# Antibody Fv designs against a bacterial DUF4160 domain-containing protein

The target is a DUF4160 domain-containing protein from bacteria: MAKVLREQGFRAVVYPNDHRPAHVHVIEAESEAVFDLHCPGGPPALRENYGFSRQDLRKIETILSRQITDICERWRAIHGAA

The starting Fv has a heavy chain (HC) and a light chain (LC), each numbered sequentially: VH: EVQLQQSGAELVRAGSSVKMSCKASGYTSANIFMNWVKQRPGQGLEWIGYIRPATGRAKYNEKFKGKTTLTVDKSSSTAYMQLRSLTSEDSAVYFCARYDMSRKRIEFDYWGQGTTLTVSS VL: DIQMTQTTSSLSASLGDRVTISCRASQDVMKKVNWYQQKPDGTVKLLIYYSSKLQSGVPSRFSGSGSGTDYSLTISNLEQEDIATYFCQQSMYLPFTFGGGTKLEIK

Predicted complex (target, then binder):
């Protein structure tokens, strides 16, 4: 797996075996969420949630939006054009 | 087949604490989450929190953080819930229920039979 | 917290009838809605998950549907054993929350 972001107690990860469309896994302790990136410019959209609250997901979305260009470049580096 | 066996009914005095148990029989895995649910007559169902037996980590509904403590004994496949500073508002049936996140599914597929708690003044 | 609302608290129907129990979420829960049956003796079991998927061992006369904020459970060909209270529950966001329940009685 490739870590593309670590902030505020969670990490965002791209797995080499993942498939399109472009997405990122957000992981914190016992919780996981998947966001579609909608590269190159977003906006990131929640696809799946396992154990995050609404408040935490809003924080995560804000952080991903702020860094979306960099995250999308990391996805492309791993998987090619999204 | 998974079965969840809960401890028997409790009659306790206000102000005290109680600890109830939920023992899993049958298959258990590292991705099991044991949940606790409160049911008062006429109040419906409230999720209290869960504990993951593999890690001992728990998450709580904010409404229950000062009231409850969830623990687990991995060797006996038994989850515990302690309620403290009991009041009449704590009189309810308490269920354990599990989900198995190995298939990324969060539905309570097995429920215990419930433990009735009665708090007397 | 996501509120799950079952506006019908009790429902009376005849054997063989078809009934539908509604459940509304206060925001989109992306089909992460489960339905549970609680029998009069207090036992609870899962009927439907992910809005419409039937749990193993549950009779096919039970079905679920919905998306977004609006969900329903349908019971066709009501049988005596269907006397129970039915709860919806969202599993999209913590804290998990339940509807208030719908008590089904058969005349």
């Amino acid at each position: 797996m490739a870590k593309v972001l670590r902030e505020q107690g969670f990490r965002a990860v791209v797995y080499p075996n993942d498939h399109r469309p472009a997405h990122v896994h957000v992981i914190e302790a016992e919780s996981e969420a998947v966001f579609d990136l909608h590269c190159p410019g977003g906006p990131p959209a929640l696809r799946e949630n396992y154990g995050f609250s609404r408040q935490d997901l809003r924080k995560i979305e804000t952080i991903l939006s702020r860094q979306i260009t960099d995250i999308c470049e990391r996805w492309r580096a791993i998987h090619g054009a999204a | 087949e998974v079965q969840l066996q809960q401890s028997g009914a409790e009659l306790v005095r206000a102000g005290s604490s109680v600890k109830m148990s939920c023992k899993a029989s049958g298959y258990t895995s590292a991705n099991i989450f044991m949940n606790w649910v409160k049911q008062r007559p006429g109040q419906g169902l409230e999720w209290i929190g869960y504990i993951r037996p593999a890690t001992g980590r728990a998450k709580y509904n904010e409404k229950f953080k000062g009231k409850t403590t969830l623990t687990v004994d991995k060797s006996s496949s038994t989850a515990y819930m302690q309620l403290r500073s009991l009041t009449s508002e704590d009189s309810a049936v308490y269920f354990c229920a599990r989900y198995d996140m190995s298939r990324k599914r969060i539905e309570f597929d097995y429920w215990g039979q419930g433990t009735t708690l009665t708090v007397s003044s | 917290d996501i509120q799950m609302t079952q506006t019908t608290s009790s429902l009376s129907a005849s054997l063989g009838d078809r009934v539908t129990i509604s459940c509304r979420a206060s925001q989109d829960v992306m089909k992460k809605v489960n339905w549970y049956q609680q029998k009069p003796d207090g036992t609870v079991k899962l009927l439907i998950y992910y809005s419409s998927k039937l749990q193993s061992g549950v009779p096919s006369r039970f079905s679920g549907s919905g998306s977004g904020t609006d969900y329903s459970l349908t019971i066709s060909n009501l049988e005596q054993e269907d006397i129970a209270t039915y709860f919806c529950q969202q599993s999209m966001y913590l804290p998990f929350t339940f509807g208030g329940g719908t008590k089904l009685e058969i005349k």

All structures and binding outcomes described here come from computation rather than experiment.

## 1. HC Tyr50Asp/Arg57Asn/Lys59Ser

In the starting Fv, HC Tyr50 grazes target Glu30 and Ser31, HC Arg57 rests against Glu30, and HC Lys59 hydrogen-bonds to target Ser31 and the Gly51 backbone. The predicted effect of replacing them is strongly negative. No reliable pose emerges, but removing two positive charges and adding a negative one near Glu30 is probably unfavorable.

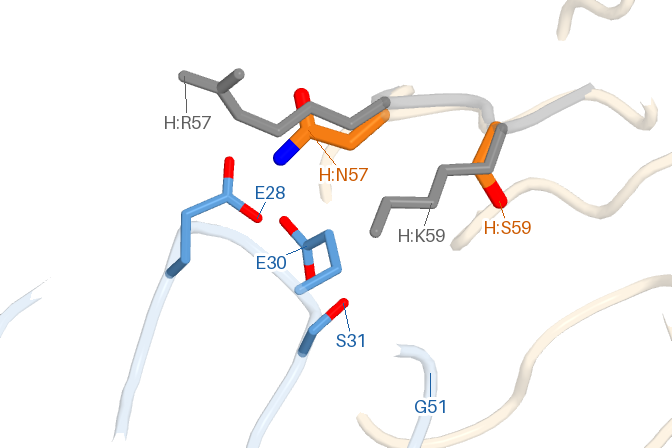
HC Lys59Ser/Arg57Asn overlaid on the earlier pose, with old side chains gray, new ones orange, and target Glu28, Glu30, Ser31 and Gly51 blue. These views use one predicted model apiece and draw its polar contacts as dashes; some don't hold up in repeat predictions, and the text doesn't count them.

## 2. HC Phe33Trp/Lys104Arg, LC Tyr93Arg

HC Phe33 contacts target Glu30, HC Lys104 pairs with target Glu32 and lies against target Tyr50, and LC Tyr93 touches target Arg54 and Leu57. This design ranks far lower than the start, and its placement is uncertain. An arginine at LC 93 may repel Arg54, although the other mutations could contribute.

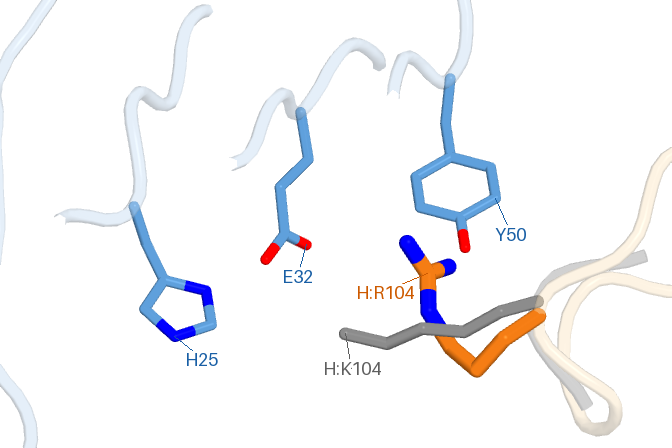
HC Lys104Arg overlaid on the earlier pose, with target His25, Glu32 and Tyr50.

## 3. HC Arg52Lys/Lys104Ser, LC Leu94Phe

HC Arg52 and Lys104 form salt bridges with target Glu30 and Glu32, respectively. LC Leu94 covers target Gly51 and shares a backbone hydrogen bond with target Phe52. The mutations are predicted to impair binding.

The pose shifts: HC Lys52 pairs with Glu32 instead, HC Ser104 only brushes the target, and LC Phe94 loses the backbone bond. HC Phe33 and Asn35 gain contacts with target Tyr50, which apparently do not compensate.

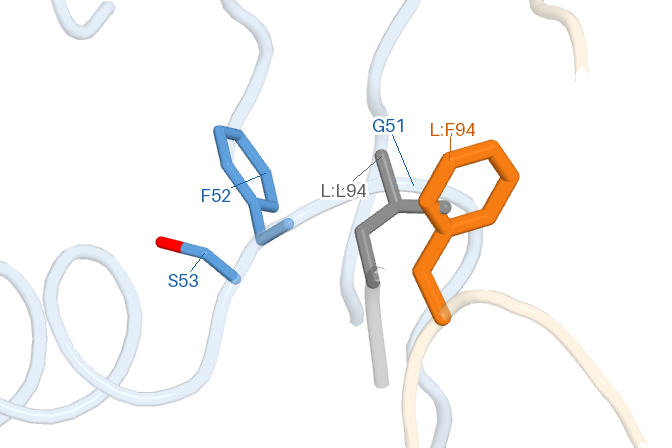
LC Leu94Phe with target Gly51, Phe52 and Ser53.

## 4. HC Met101Phe, LC Met30Arg/Lys32Arg

HC Met101 lies against target Tyr50, LC Met30 touches target Arg47, and LC Lys32 forms a salt bridge with target Glu48. Binding is predicted to diminish sharply. Without a dependable pose the cause is unclear, though repulsion between LC Arg30 and target Arg47 is plausible.

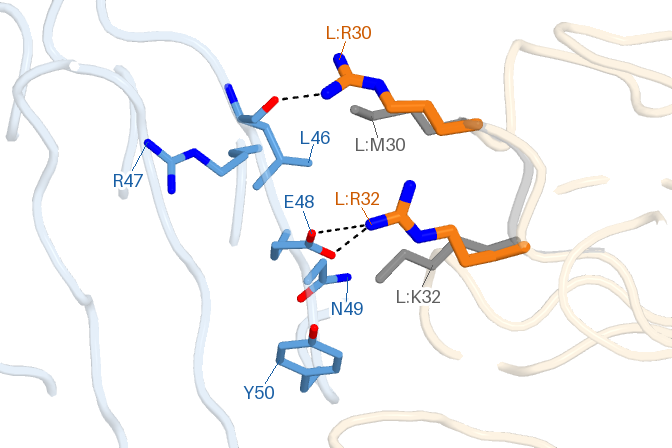
LC Met30Arg/Lys32Arg with target Leu46 through Tyr50.

## 5. HC Ile106Leu, LC Lys32Arg/Leu94Val

These conservative mutations affect HC Ile106 on target Tyr50, LC Lys32 opposite target Glu48, and LC Leu94 along target Gly51 and Phe52. Together they are predicted to improve binding, and this design becomes the current lead.

LC Arg32 keeps the salt bridge and adds a hydrogen bond to the target Arg47 backbone. HC Leu106 and LC Val94 preserve their predecessors' contacts, while LC Met30 loses touch with Arg47. Arginine's ability to serve several acceptors may help, but no mutation is tested alone.

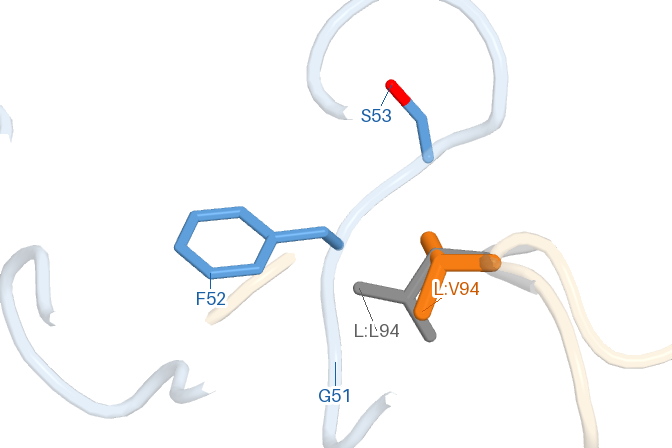
LC Leu94Val with target Gly51, Phe52 and Ser53.

## 6. HC Arg57Lys/Leu106Phe

In the current lead, HC Arg57 touches target Glu30 and HC Leu106 sits against target Tyr50. The new design ranks far lower and cannot be placed with confidence. Phenylalanine may crowd Tyr50, or lysine may substitute poorly for the broad guanidinium group beside Glu30.

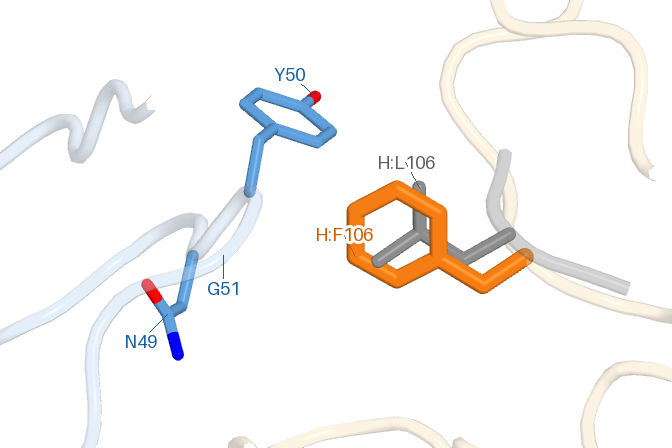
HC Leu106Phe with target Asn49, Tyr50 and Gly51.

## 7. HC Phe33Val, LC Arg32Tyr/Tyr93His

HC Phe33 meets target Glu30, LC Arg32 engages target Arg47 and Glu48, and LC Tyr93 rests on target Arg54 and Leu57. The substitutions have a large negative predicted effect. No trustworthy pose results, but tyrosine cannot form the Glu48 salt bridge, and the two smaller side chains probably cover less of the target.

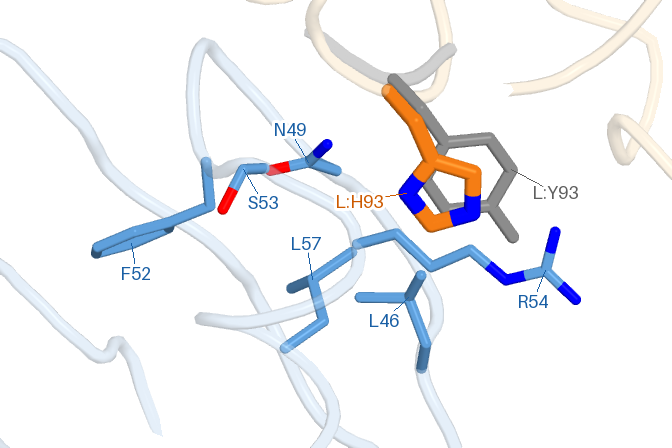
LC Tyr93His with target Leu46, Arg54, Leu57 and nearby residues.

## 8. HC Phe33Ile/Thr55Asp, LC Tyr93His

HC Phe33 and Thr55 both contact target Glu30, the threonine through a hydrogen bond, while LC Tyr93 touches target Arg54 and Leu57. This combination is predicted to impair binding severely. The pose is again unresolved. HC Asp55 may repel Glu30, although the loss of Phe33 and Tyr93, shared with design 7, could also be responsible.

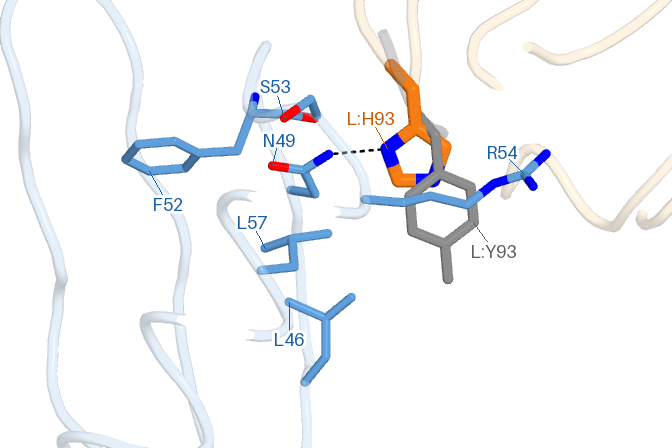
LC Tyr93His with target Leu46, Asn49, Phe52, Ser53, Arg54 and Leu57.

## 9. HC Phe33Tyr, LC Arg32Gln/Val94Leu

HC Phe33 borders target Glu30, LC Arg32 bonds to target Arg47 and Glu48, and LC Val94 lies along target Gly51 and Phe52. Against the current lead, the design ranks far lower.

HC Tyr33 gains a hydrogen bond to Glu30, but HC Thr55 and Lys59 lose their hydrogen bonds to the target. LC Gln32 trades both arginine contacts for a bond to the target Asn49 backbone. These losses are likelier causes than LC Leu94, the starting residue, which retains valine's contacts.

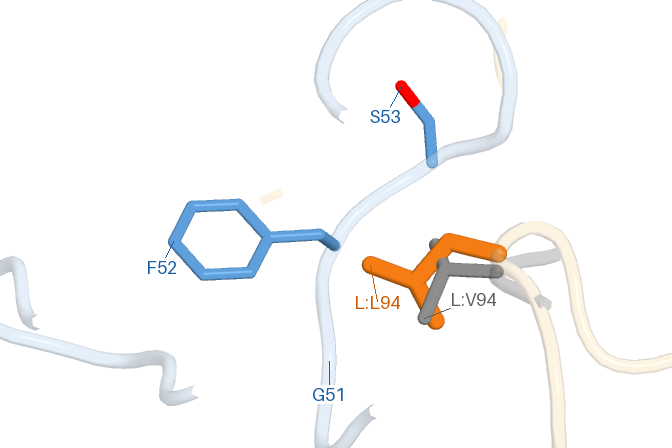
LC Val94Leu with target Gly51, Phe52 and Ser53.

## 10. HC Ala54Asp/Met101Phe

HC Ala54 makes no consistent contact, whereas HC Met101 touches target Tyr50. The pair of mutations is predicted to diminish binding greatly. HC Phe101 still meets Tyr50, but hydrogen bonds from HC Thr55 to target Glu30 and from LC Arg32 to target Arg47 disappear. The aspartate may disturb the loop facing Glu30, or the rigid ring, also present in design 4, may fit poorly.

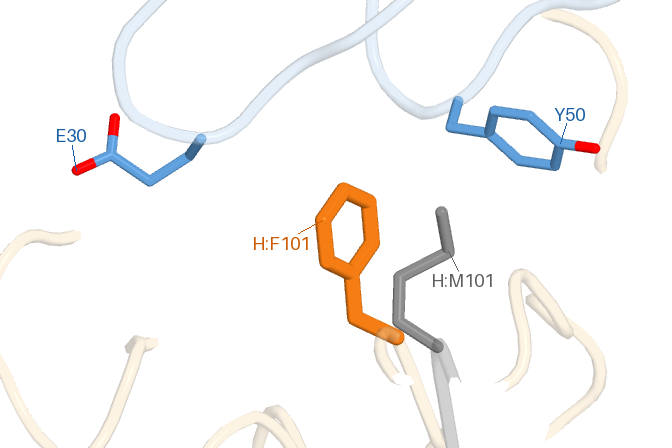
HC Met101Phe with target Glu30 and Tyr50.

## 11. HC Thr55Ser/Lys104Arg, LC Arg32Ser

In the current lead, HC Thr55 hydrogen-bonds to target Glu30, HC Lys104 leans on target Tyr50, and LC Arg32 engages target Arg47 and Glu48. The predicted effect is negative.

HC Ser55 keeps its bond, and HC Arg104 adds salt bridges to target Glu32 and Glu48, but LC Ser32 has no stable partner. Losing the LC arginine may outweigh those gains.

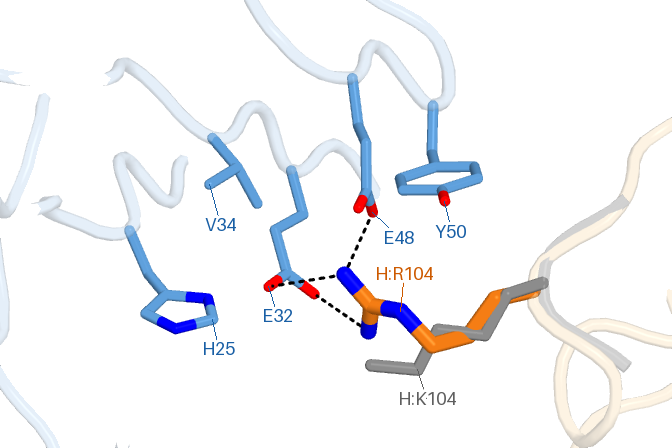
HC Lys104Arg with target His25, Glu32, Val34, Glu48 and Tyr50.

## 12. HC Arg57Lys, LC Tyr93Ile

HC Arg57 lies beside target Glu30, and LC Tyr93 against target Arg54 and Leu57. The resulting design ranks much lower. Both replacements keep these partners, and LC Ile93 adds target Ser53, but LC Ile2 and Gln27 no longer pack against Arg54. Looser packing there may contribute, though the contacts do not explain so large a drop.

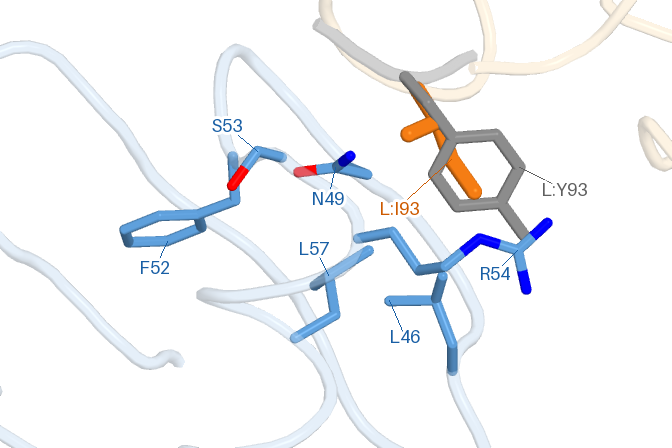
LC Tyr93Ile with target Ser53, Arg54, Leu57 and nearby residues.

## 13. LC Gln27Tyr/Met92Leu

LC Gln27 lies against target Arg54 and hydrogen-bonds to it. LC Met92 touches target Leu46 and bonds through its backbone to target Asn49. The mutations are predicted to boost binding, and both join the current lead.

LC Tyr27 rests on Arg54 without the hydrogen bond, and LC Ile2 loses its contact there. LC Leu92 keeps the backbone bond, while LC Met30 takes over at Leu46. An aromatic ring suits an arginine neighbor and may explain the gain, but either mutation could be responsible.

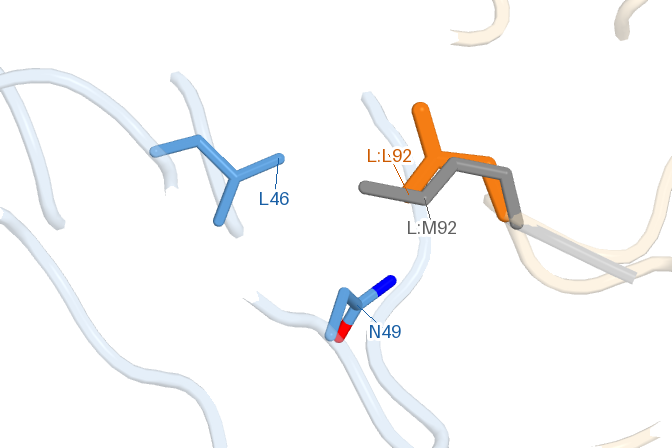
LC Met92Leu with target Leu46 and Asn49.

## 14. HC Tyr50Ala/Leu106Ile

HC Tyr50 only skims target Glu30, Ser31 and Gly51, while HC Leu106 contacts the target's own Tyr50. This design ranks lower than the current lead. HC Ala50 makes no lasting contact, and although HC Ile106 still reaches target Tyr50, HC Lys104 no longer does. The removed ring may have supported its neighbors, or leucine's shape may fit position 106 better, consistent with design 5.

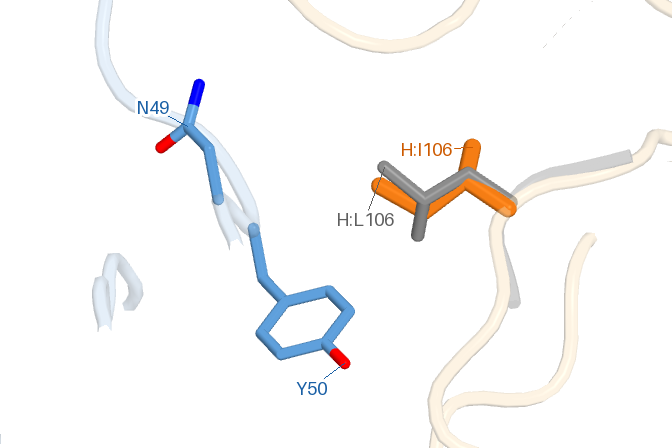
HC Leu106Ile with target Asn49 and Tyr50.

## 15. HC Arg52Lys/Leu106Val, LC Leu92Ser

HC Arg52 pairs with target Glu30, HC Leu106 touches target Tyr50, and the LC Leu92 backbone bonds to target Asn49. Here the predicted effect is strongly negative. The salt bridge and backbone bond survive, but HC Val106 scarcely reaches Tyr50, and LC Arg32 loses its bond to target Arg47. The shorter side chains probably leave the interface underpacked.

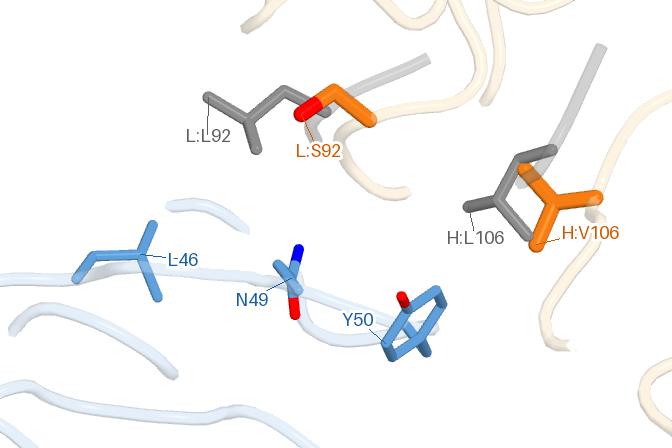
LC Leu92Ser and HC Leu106Val with target Leu46, Asn49 and Tyr50.

## 16. HC Leu106Lys, LC Tyr27Gln

HC Leu106 and LC Tyr27 rest on target Tyr50 and Arg54, respectively. Replacing both is predicted to impair binding greatly. In a shifted pose, HC Lys106 lacks a regular contact, LC Gln27 only grazes Arg54, and HC Arg52, Thr55 and Arg57 lose their polar bonds to target Glu30. A charge at a hydrophobic packing position may drive this rearrangement.

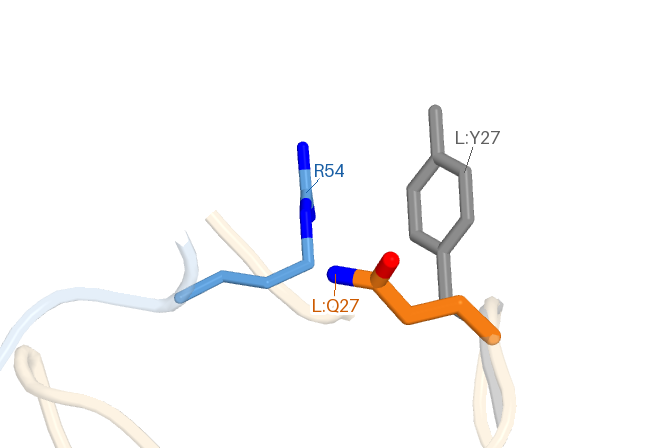
LC Tyr27Gln with target Arg54, the earlier binder overlaid on the new pose.

## 17. HC Tyr99His/Met101Arg

HC Tyr99 has no persistent target contact, and HC Met101 lies against target Tyr50. The predicted effect is positive, making this design the current lead.

HC Arg101 retains the packing and adds hydrogen bonds to the backbones of target Glu30 and Tyr50, while HC Thr55 gains packing against Glu30. Arginine probably helps by combining a methionine-like stem with a hydrogen-bonding tip. HC His99 forms no stable contact, though it could act indirectly.

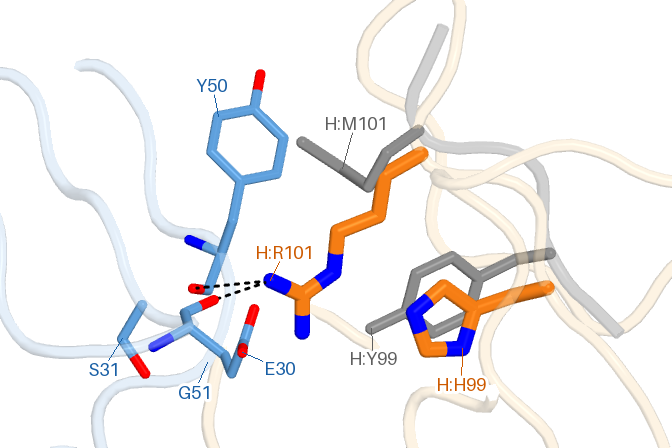
HC Tyr99His/Met101Arg with target Glu30, Ser31, Tyr50 and Gly51.

## The final design

Design 17 is the best overall and ranks far higher than the start, with a confidently predicted interface. It carries HC Tyr99His/Met101Arg/Ile106Leu and LC Gln27Tyr/Lys32Arg/Met92Leu/Leu94Val.

Its sequence is: VH: EVQLQQSGAELVRAGSSVKMSCKASGYTSANIFMNWVKQRPGQGLEWIGYIRPATGRAKYNEKFKGKTTLTVDKSSSTAYMQLRSLTSEDSAVYFCARHDRSRKRLEFDYWGQGTTLTVSS VL: DIQMTQTTSSLSASLGDRVTISCRASYDVMKRVNWYQQKPDGTVKLLIYYSSKLQSGVPSRFSGSGSGTDYSLTISNLEQEDIATYFCQQSLYVPFTFGGGTKLEIK

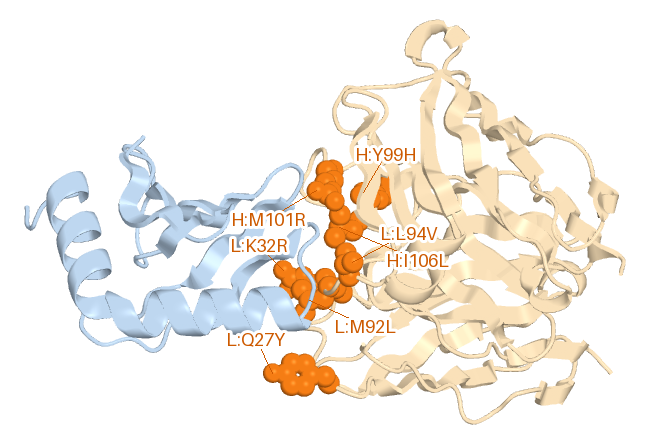
The final complex, with the target pale blue, the binder pale orange, and side chains that differ from the start as orange spheres.

## What the target wants from a binder

Because mutations are always tested in groups, preferences at single positions are inferences. Around target Glu30 and Ser31, the predictions favor positive charges and hydrogen-bond donors: HC Arg52, Thr55, Arg57 and Lys59. Target Tyr50 is best served by the aliphatic surfaces of HC Arg101, Lys104 and Leu106, with Arg101 also bonding to the target backbone.

On the LC, the predictions favor Tyr27 and Tyr93 around target Arg54, and Arg32 reaching the target Arg47 backbone beside Glu48. Aliphatic LC Leu92 and Val94 maintain backbone hydrogen bonds with target Asn49 and Phe52.

The predictions disfavor designs that put acidic residues near target Glu30, arginine at LC 30 or 93, or a neutral residue at LC 32. Designs that replace HC Phe33, place phenylalanine at HC 101, HC 106 or LC 94, or shorten or charge HC 106 also rank lower. New contacts appear most useful when the polar network around target Glu30 and the packing on target Tyr50 stay intact.